A helical minibinder against a Burkholderiaceae glutamyl-tRNA amidotransferase

The binder covers a mixed surface on this glutamyl-tRNA amidotransferase: a hydrophobic patch, a helix bearing positive charges, and a polar region of histidines and glutamates near a strand carrying arginine and tryptophan.

Target sequence: MNHSNQNQARQGLRRDMQPQAHTDDSYHAPKRLKAATHCGSCGATYEDGRWTWRAAPGDAKQLQCPACKRTQDHAPAGELVLRGGYLNGHRADILALLNHQAGDESKQHPLERIMEIDDGDSEVTVRTTGVHLLRRLGKAMLRAHHGELTLHFPDGEGVLRGEWTRAGA

Starting binder, 70 residues: GLTEDERKLAYLQLADEIMDKLDAMIKASTDDAEKARLYIKQHRLSDVAIPAVMAGDEEAAREALREVQQ

A model of the two together, with the target as the first chain:
């Protein structure tokens, strides 16, 4: 058995035993950062096995973090769509809740952020750079605004998709 | 039997529960060495377990989840 061919399969085919990976795994965390690394786009620092908001040491390498790369590439890890008549009367409260939850999450998990919010007439779409935040946002909607939440993970997309709905009178 | 999507969602739900537990333990801890170990578990969850679920590698996901639960 040869363990080394797993990394090569994610980037494309090199050998006859390479599995055909889904195309949605291009935003892996840095695999072997040995020195402290600083993201010049957002200020996050990778050190001691994790990303934090601590200041980078003076000799830190410069490398864009996965969350900023997803944002630049418009490649969300999660997408939550909010629908239903209830939304019309509660849009501002909902947006405030989502932004507060995301702000809270990013304090301990700098790579978990809202990437964008598309505030349309009949629905709101929230896109995140991480799947943990997407699930947290869905739970926050259920706790604060009830309704129904469905999560699914479509084949080959690499995006966790959620739909929250609540009818409104 | 669960479908593949239902299994993936169950693993993501478990990962989410573990992450929340680790957050609570870190907030309660006054021991920097313990917090460092807990942070490493969180990183493995986010950088190993969850990506394995996203790639459909159930064995890698299960192993990583087992490790962070210990």

All structures and outcomes here are computed, with no measured affinity behind them. Each design is made from the template, the best binder so far.

At the start, the binder's first helix sets Lys8 against target Phe153 and Leu12 against target Leu160, while its Asp16 and Asp20 form salt bridges with target Lys139. Its second helix places His43 by target Arg50 and Met54 on the hydrophobic patch.

Gln42Lys + Pro51Lys, in the second helix, ranks worse. Binder position 42 loses its packing on target His109, while Lys51 rests against target His28, which the proline only grazed. Added positive charge may suit this partly basic surface poorly.

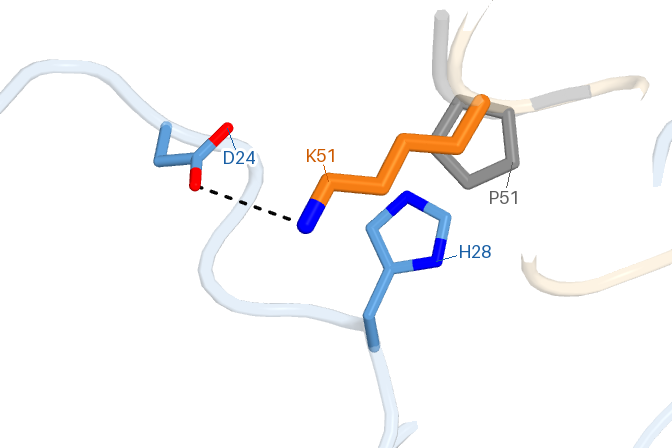
Pro51Lys near target Asp24 and His28, with the old side chain gray, the new one orange and target residues blue. These views use one predicted model apiece and draw its polar contacts as dashes; a bond that most other predictions lack is treated as absent in the text.

Asp23Ser + Tyr39His leaves predicted affinity about the same, and the template stays. Ser23 drops the first helix's hydrogen bond to target His109, while His39 keeps the tyrosine's contact with target Arg50 and adds Gln108. The changes may be minor or may cancel.

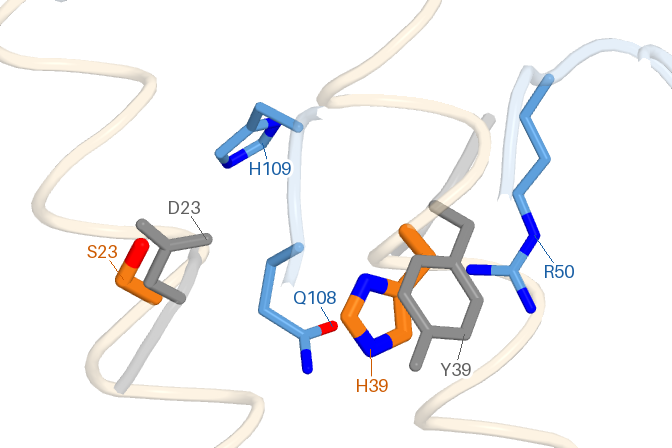
Tyr39His + Asp23Ser with target Arg50, Gln108 and His109.

Met19Val + Asp47Pro is predicted to impair binding. The shorter valine keeps target His132 but loses His109, and binder position 47 moves from target Ala29 to Phe153 in a different pose. Proline may distort the second helix here.

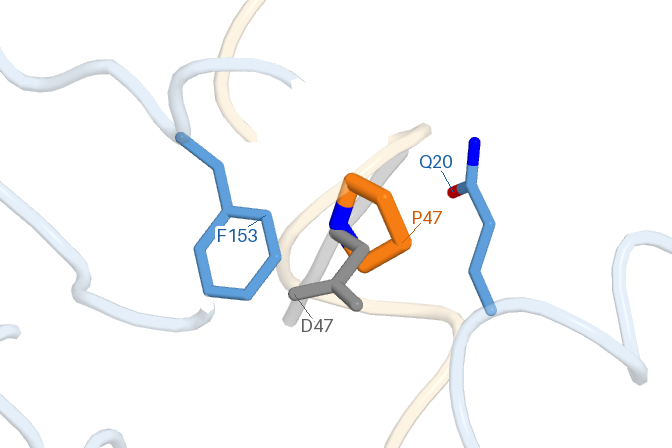
Asp47Pro with target Gln20 and Phe153, the old binder overlaid on the new pose.

Ser46Gln + Arg66Glu ranks far better and becomes the template. In the second helix, Ser46 had no lasting contact, and Gln46 only brushes target His28 and His109. Position 66, in the binder's third helix, stays out of contact. These local contacts hardly explain the gain. It may come from the shifted pose, in which binder Asp16 gains a salt bridge to target Arg135, binder Gln13 hydrogen-bonds to target Lys139, and binder Met54 meets target Val159.

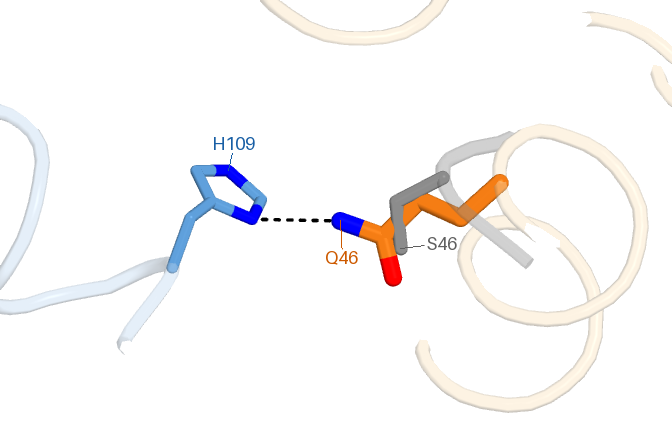
Ser46Gln beside target His109.

With Leu9Trp + Lys27Tyr, both in the first helix, predicted affinity is far lower. Trp9 keeps target Leu151 but trades Phe153 for Leu160, and Tyr27 loses the lysine's contact with target Gln108. The bulky indole may displace the helix, since binder Gln13 also loses its hydrogen bonds to target Arg135 and Lys139.

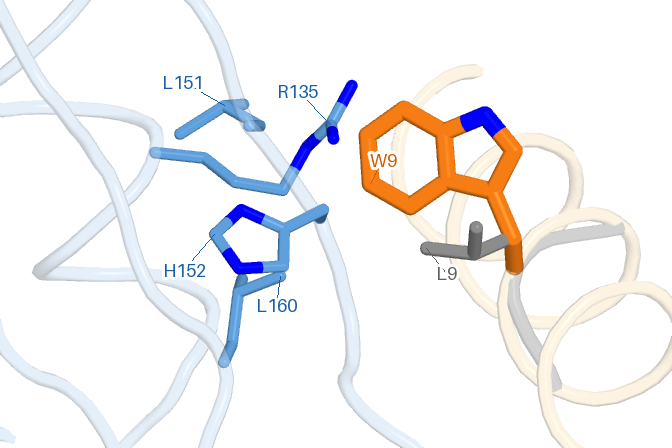
Leu9Trp among target Arg135, Leu151, His152 and Leu160, the old binder overlaid on the new pose.

Asp16Asn + Met19Leu is far inferior by the score. The binder cannot be placed reliably, so its new contacts are unknown. In the template, Asp16 pairs with target Arg135 and Lys139, and Met19 lies against target His109 and His132. Neutral asparagine cannot form salt bridges, a plausible cause, though the leucine may contribute.

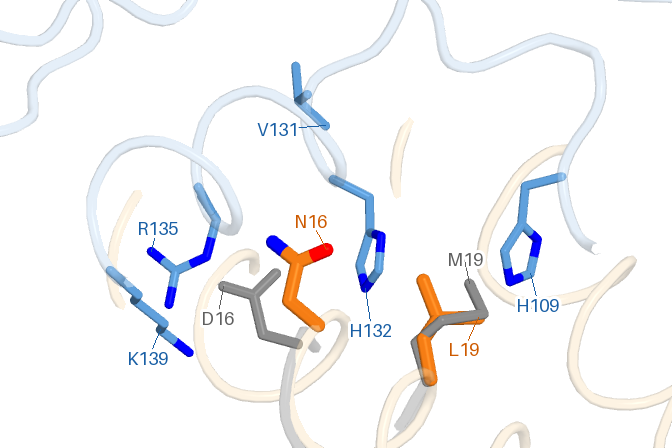
Asp16Asn + Met19Leu with target His109, His132, Arg135 and Lys139.

Asp20Thr + Glu63Asp ranks about level with the template and is not kept. Thr20 gives up a hydrogen bond to target His132, while binder position 63, in the third helix, makes no stable contact either way. That bond seems dispensable, or is offset by new packing elsewhere.

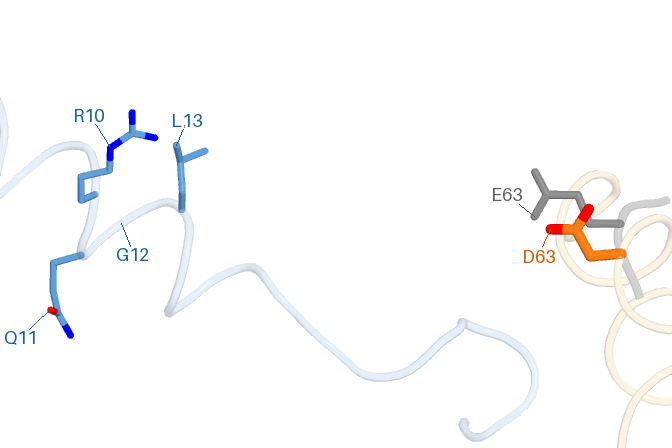
Glu63Asp with target Arg10, Gln11, Gly12 and Leu13.

Asp5Leu + Asp57Leu is predicted to impair binding greatly. Leu5 still touches target Phe153 but cannot make the aspartate's hydrogen bond to its backbone. Leu57, in a binder loop, finds a new contact with target Leu13. The extra hydrophobic contact apparently fails to repay the loss of polar bonds and negative charge.

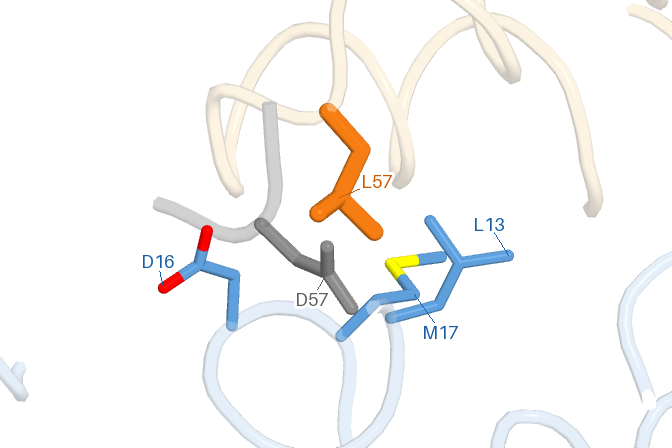
Asp57Leu near target Leu13, Asp16 and Met17.

Asp23Glu + Pro51Gly ranks far worse. Glu23 keeps the charge but loses the aspartate's hydrogen bond and packing with target His109, and Gly51 scarcely reaches target His28, where the template's proline rests. Serine at binder position 23 was tolerated on the earlier template, so suspicion falls on glutamate's length or glycine's flexibility.

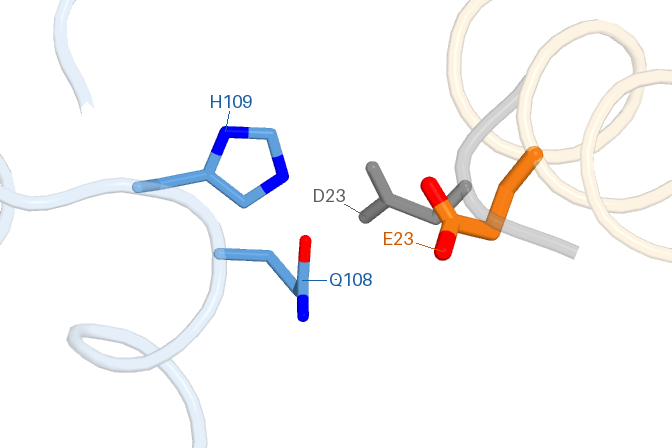
Asp23Glu beside target Gln108 and His109.

For Lys27His + Gln46Met, predicted affinity is much lower. His27 loses contact with target Gln108, while Met46 settles against target His109 and His132, making more contact than the glutamine did. A nonpolar side chain may be a poor match for this polar region.

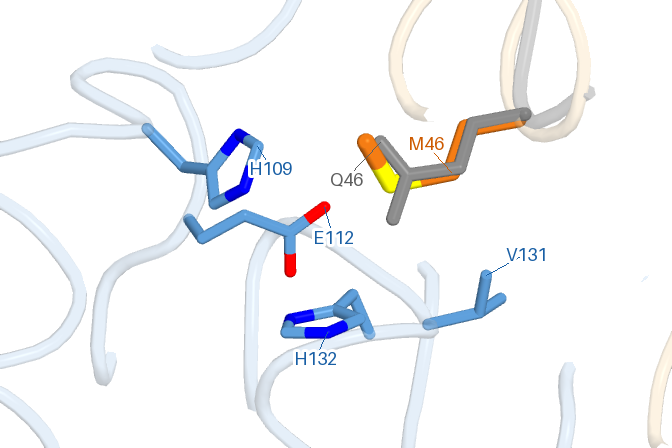
Gln46Met among target His109, Glu112, Val131 and His132, the old binder overlaid on the new pose.

Pro51Asn + Ala55Gly is inferior by the score. The proline's packing on target His28 fades to a glancing touch, and binder position 55 exchanges a faint contact with target His22 for one with His28. Lost packing or a looser second helix could be responsible.

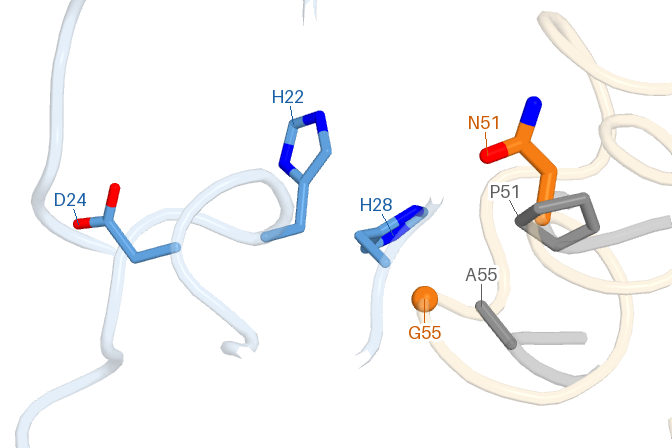
Pro51Asn + Ala55Gly with target His22, Asp24 and His28.

Gln46Ala + Met54Lys ranks far worse, and no trustworthy pose emerges. The template's Met54 nestles among target Val131, Phe153, Val159 and Leu160, where burying a charged lysine would probably be costly. Removing the binder's Gln46 amide may also matter.

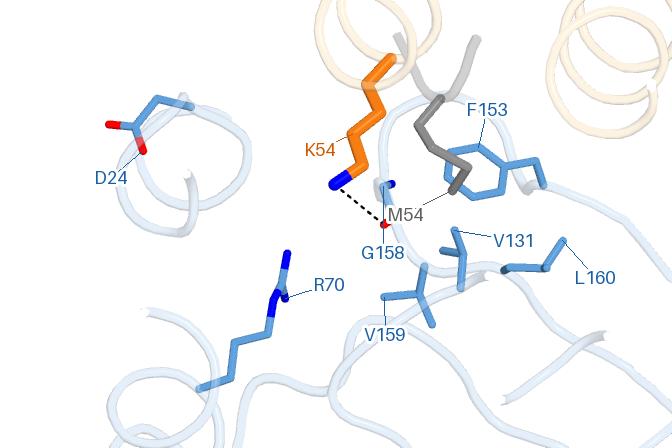
Met54Lys with target residues including Val131, Phe153, Val159 and Leu160.

Lys27Asp + Gln46Phe sharply lowers predicted affinity. Asp27 retains only a trace of the contact with target Gln108. Phe46 presses on target His109, Glu112 and His132, where glutamine made little contact, but its ring offers these polar groups no conventional hydrogen bonds. That mismatch is a possible cause, as is the charge reversal at binder position 27.

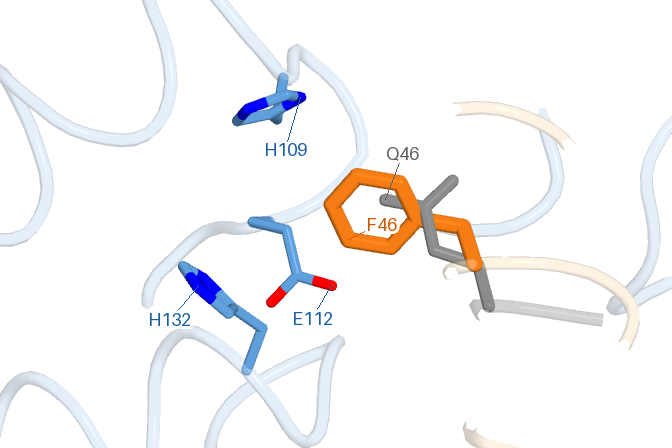
Gln46Phe with target His109, Glu112 and His132.

Leu12Thr + Arg44Ala is predicted to impair binding. Binder Leu12 lay against target Arg135 and Phe153, whereas threonine touches Val131 and hydrogen-bonds to Arg135. Binder position 44 has no lasting contact in either form. The new bond may not make up for less hydrophobic cover on target Phe153, which binder Leu9 also leaves.

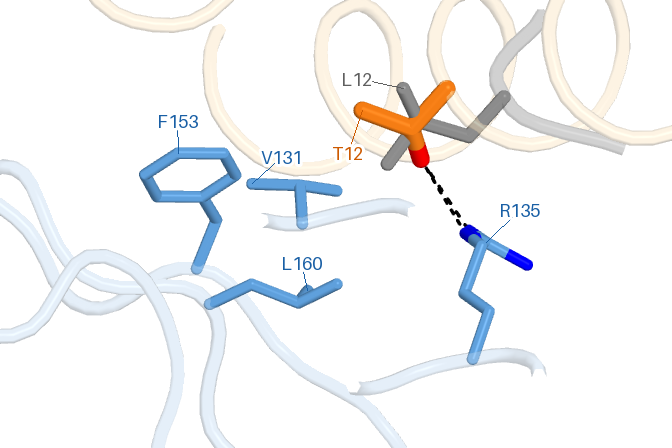
Leu12Thr among target Val131, Arg135, Phe153 and Leu160.

With His43Asp + Arg62Ile, predicted affinity is far higher, and this design becomes the template. Binder His43 only skimmed target Tyr46 and Gly49. Asp43 lies against target Arg50 and hydrogen-bonds to target His109 and the backbone of Trp51. A short, negative acceptor seems well suited to this spot beside an arginine. In the shifted pose, binder Gln46 hydrogen-bonds to target Glu105, His109 and His132. Binder position 62, in the third helix, has no stable contact before or after, though an indirect contribution cannot be excluded.

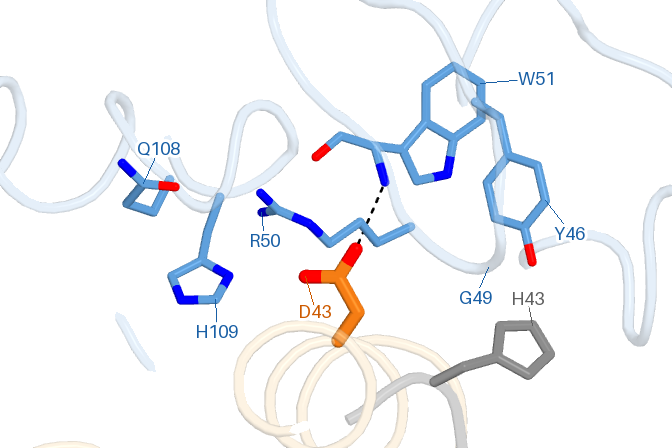
His43Asp with target Tyr46, Gly49, Arg50, Trp51 and His109.

Gln13Glu + Asp43Glu ranks worse. Glu13 replaces a hydrogen bond to target Arg135 with salt bridges to Arg135 and Lys139. Glu43 pairs with target Arg32 and touches Gly49, but abandons Arg50, Trp51 and His109. The longer side chain probably overshoots the aspartate's site, at a cost the new salt bridges do not cover.

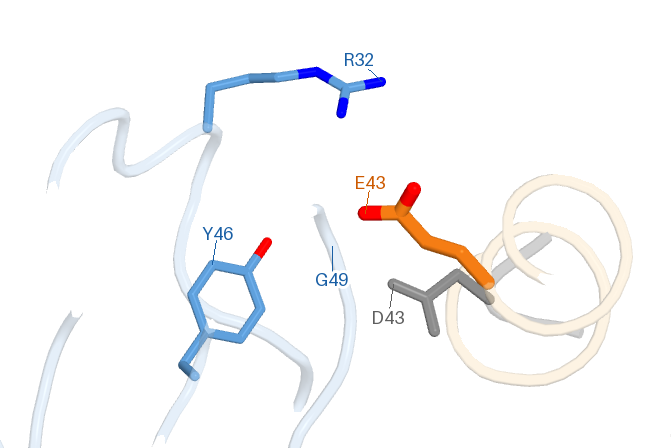
Asp43Glu with target Arg32, Tyr46 and Gly49, the old binder overlaid on the new pose.

Asp43Phe + Gln46Ser is far inferior by the score. Phe43 spreads over target Tyr46, Gly49, Arg50 and Trp51 without the aspartate's hydrogen bonds. Ser46 just grazes target Glu112 and loses the glutamine's bonds to Glu105, His109 and His132. Packing seems a poor substitute for this polar network.

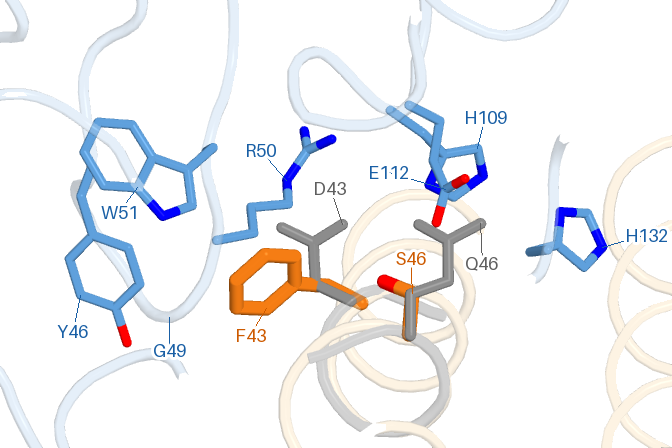
Asp43Phe + Gln46Ser with target residues including Arg50, Trp51, His109, Glu112 and His132.

The best design overall carries Ser46Gln + Arg66Glu + His43Asp + Arg62Ile. It ranks far better than the start, and its interface is predicted with confidence.

Final binder: GLTEDERKLAYLQLADEIMDKLDAMIKASTDDAEKARLYIKQDRLQDVAIPAVMAGDEEAAIEALEEVQQ

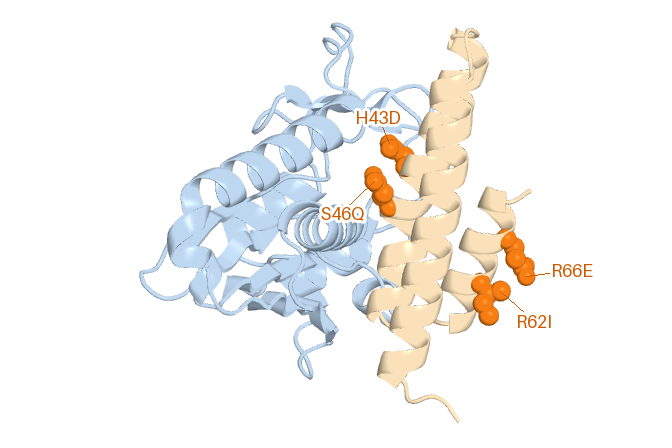
The final complex, with the target pale blue, the binder pale orange and side chains that differ from the start as orange spheres.

Because the swaps came in pairs, preferences at single positions are inferences. On the binder's second helix, the predictions favor polar side chains of the proper reach: a short aspartate at 43 for target His109 and the Trp51 backbone, and a glutamine at 46, able to donate and accept hydrogen bonds, for target Glu105, His109 and His132. On the first helix, they favor an acid at 16 facing target Arg135 and Lys139. For the hydrophobic patch around target Val131 and Phe153, they favor medium-sized nonpolar side chains, namely binder Leu9, Leu12 and Met54.

The predictions also lean toward keeping binder Asp5, Met19, Lys27 and Pro51, while positions 20, 39 and 63 appear more tolerant. They disfavor designs that put a charge at binder position 54, neutralize 16, enlarge 9 or 43, make 46 small or hydrophobic, or add glycine or a new proline to the second helix. Extra packing or salt bridges do not reliably raise predicted affinity when they displace contacts that already match the target's chemistry.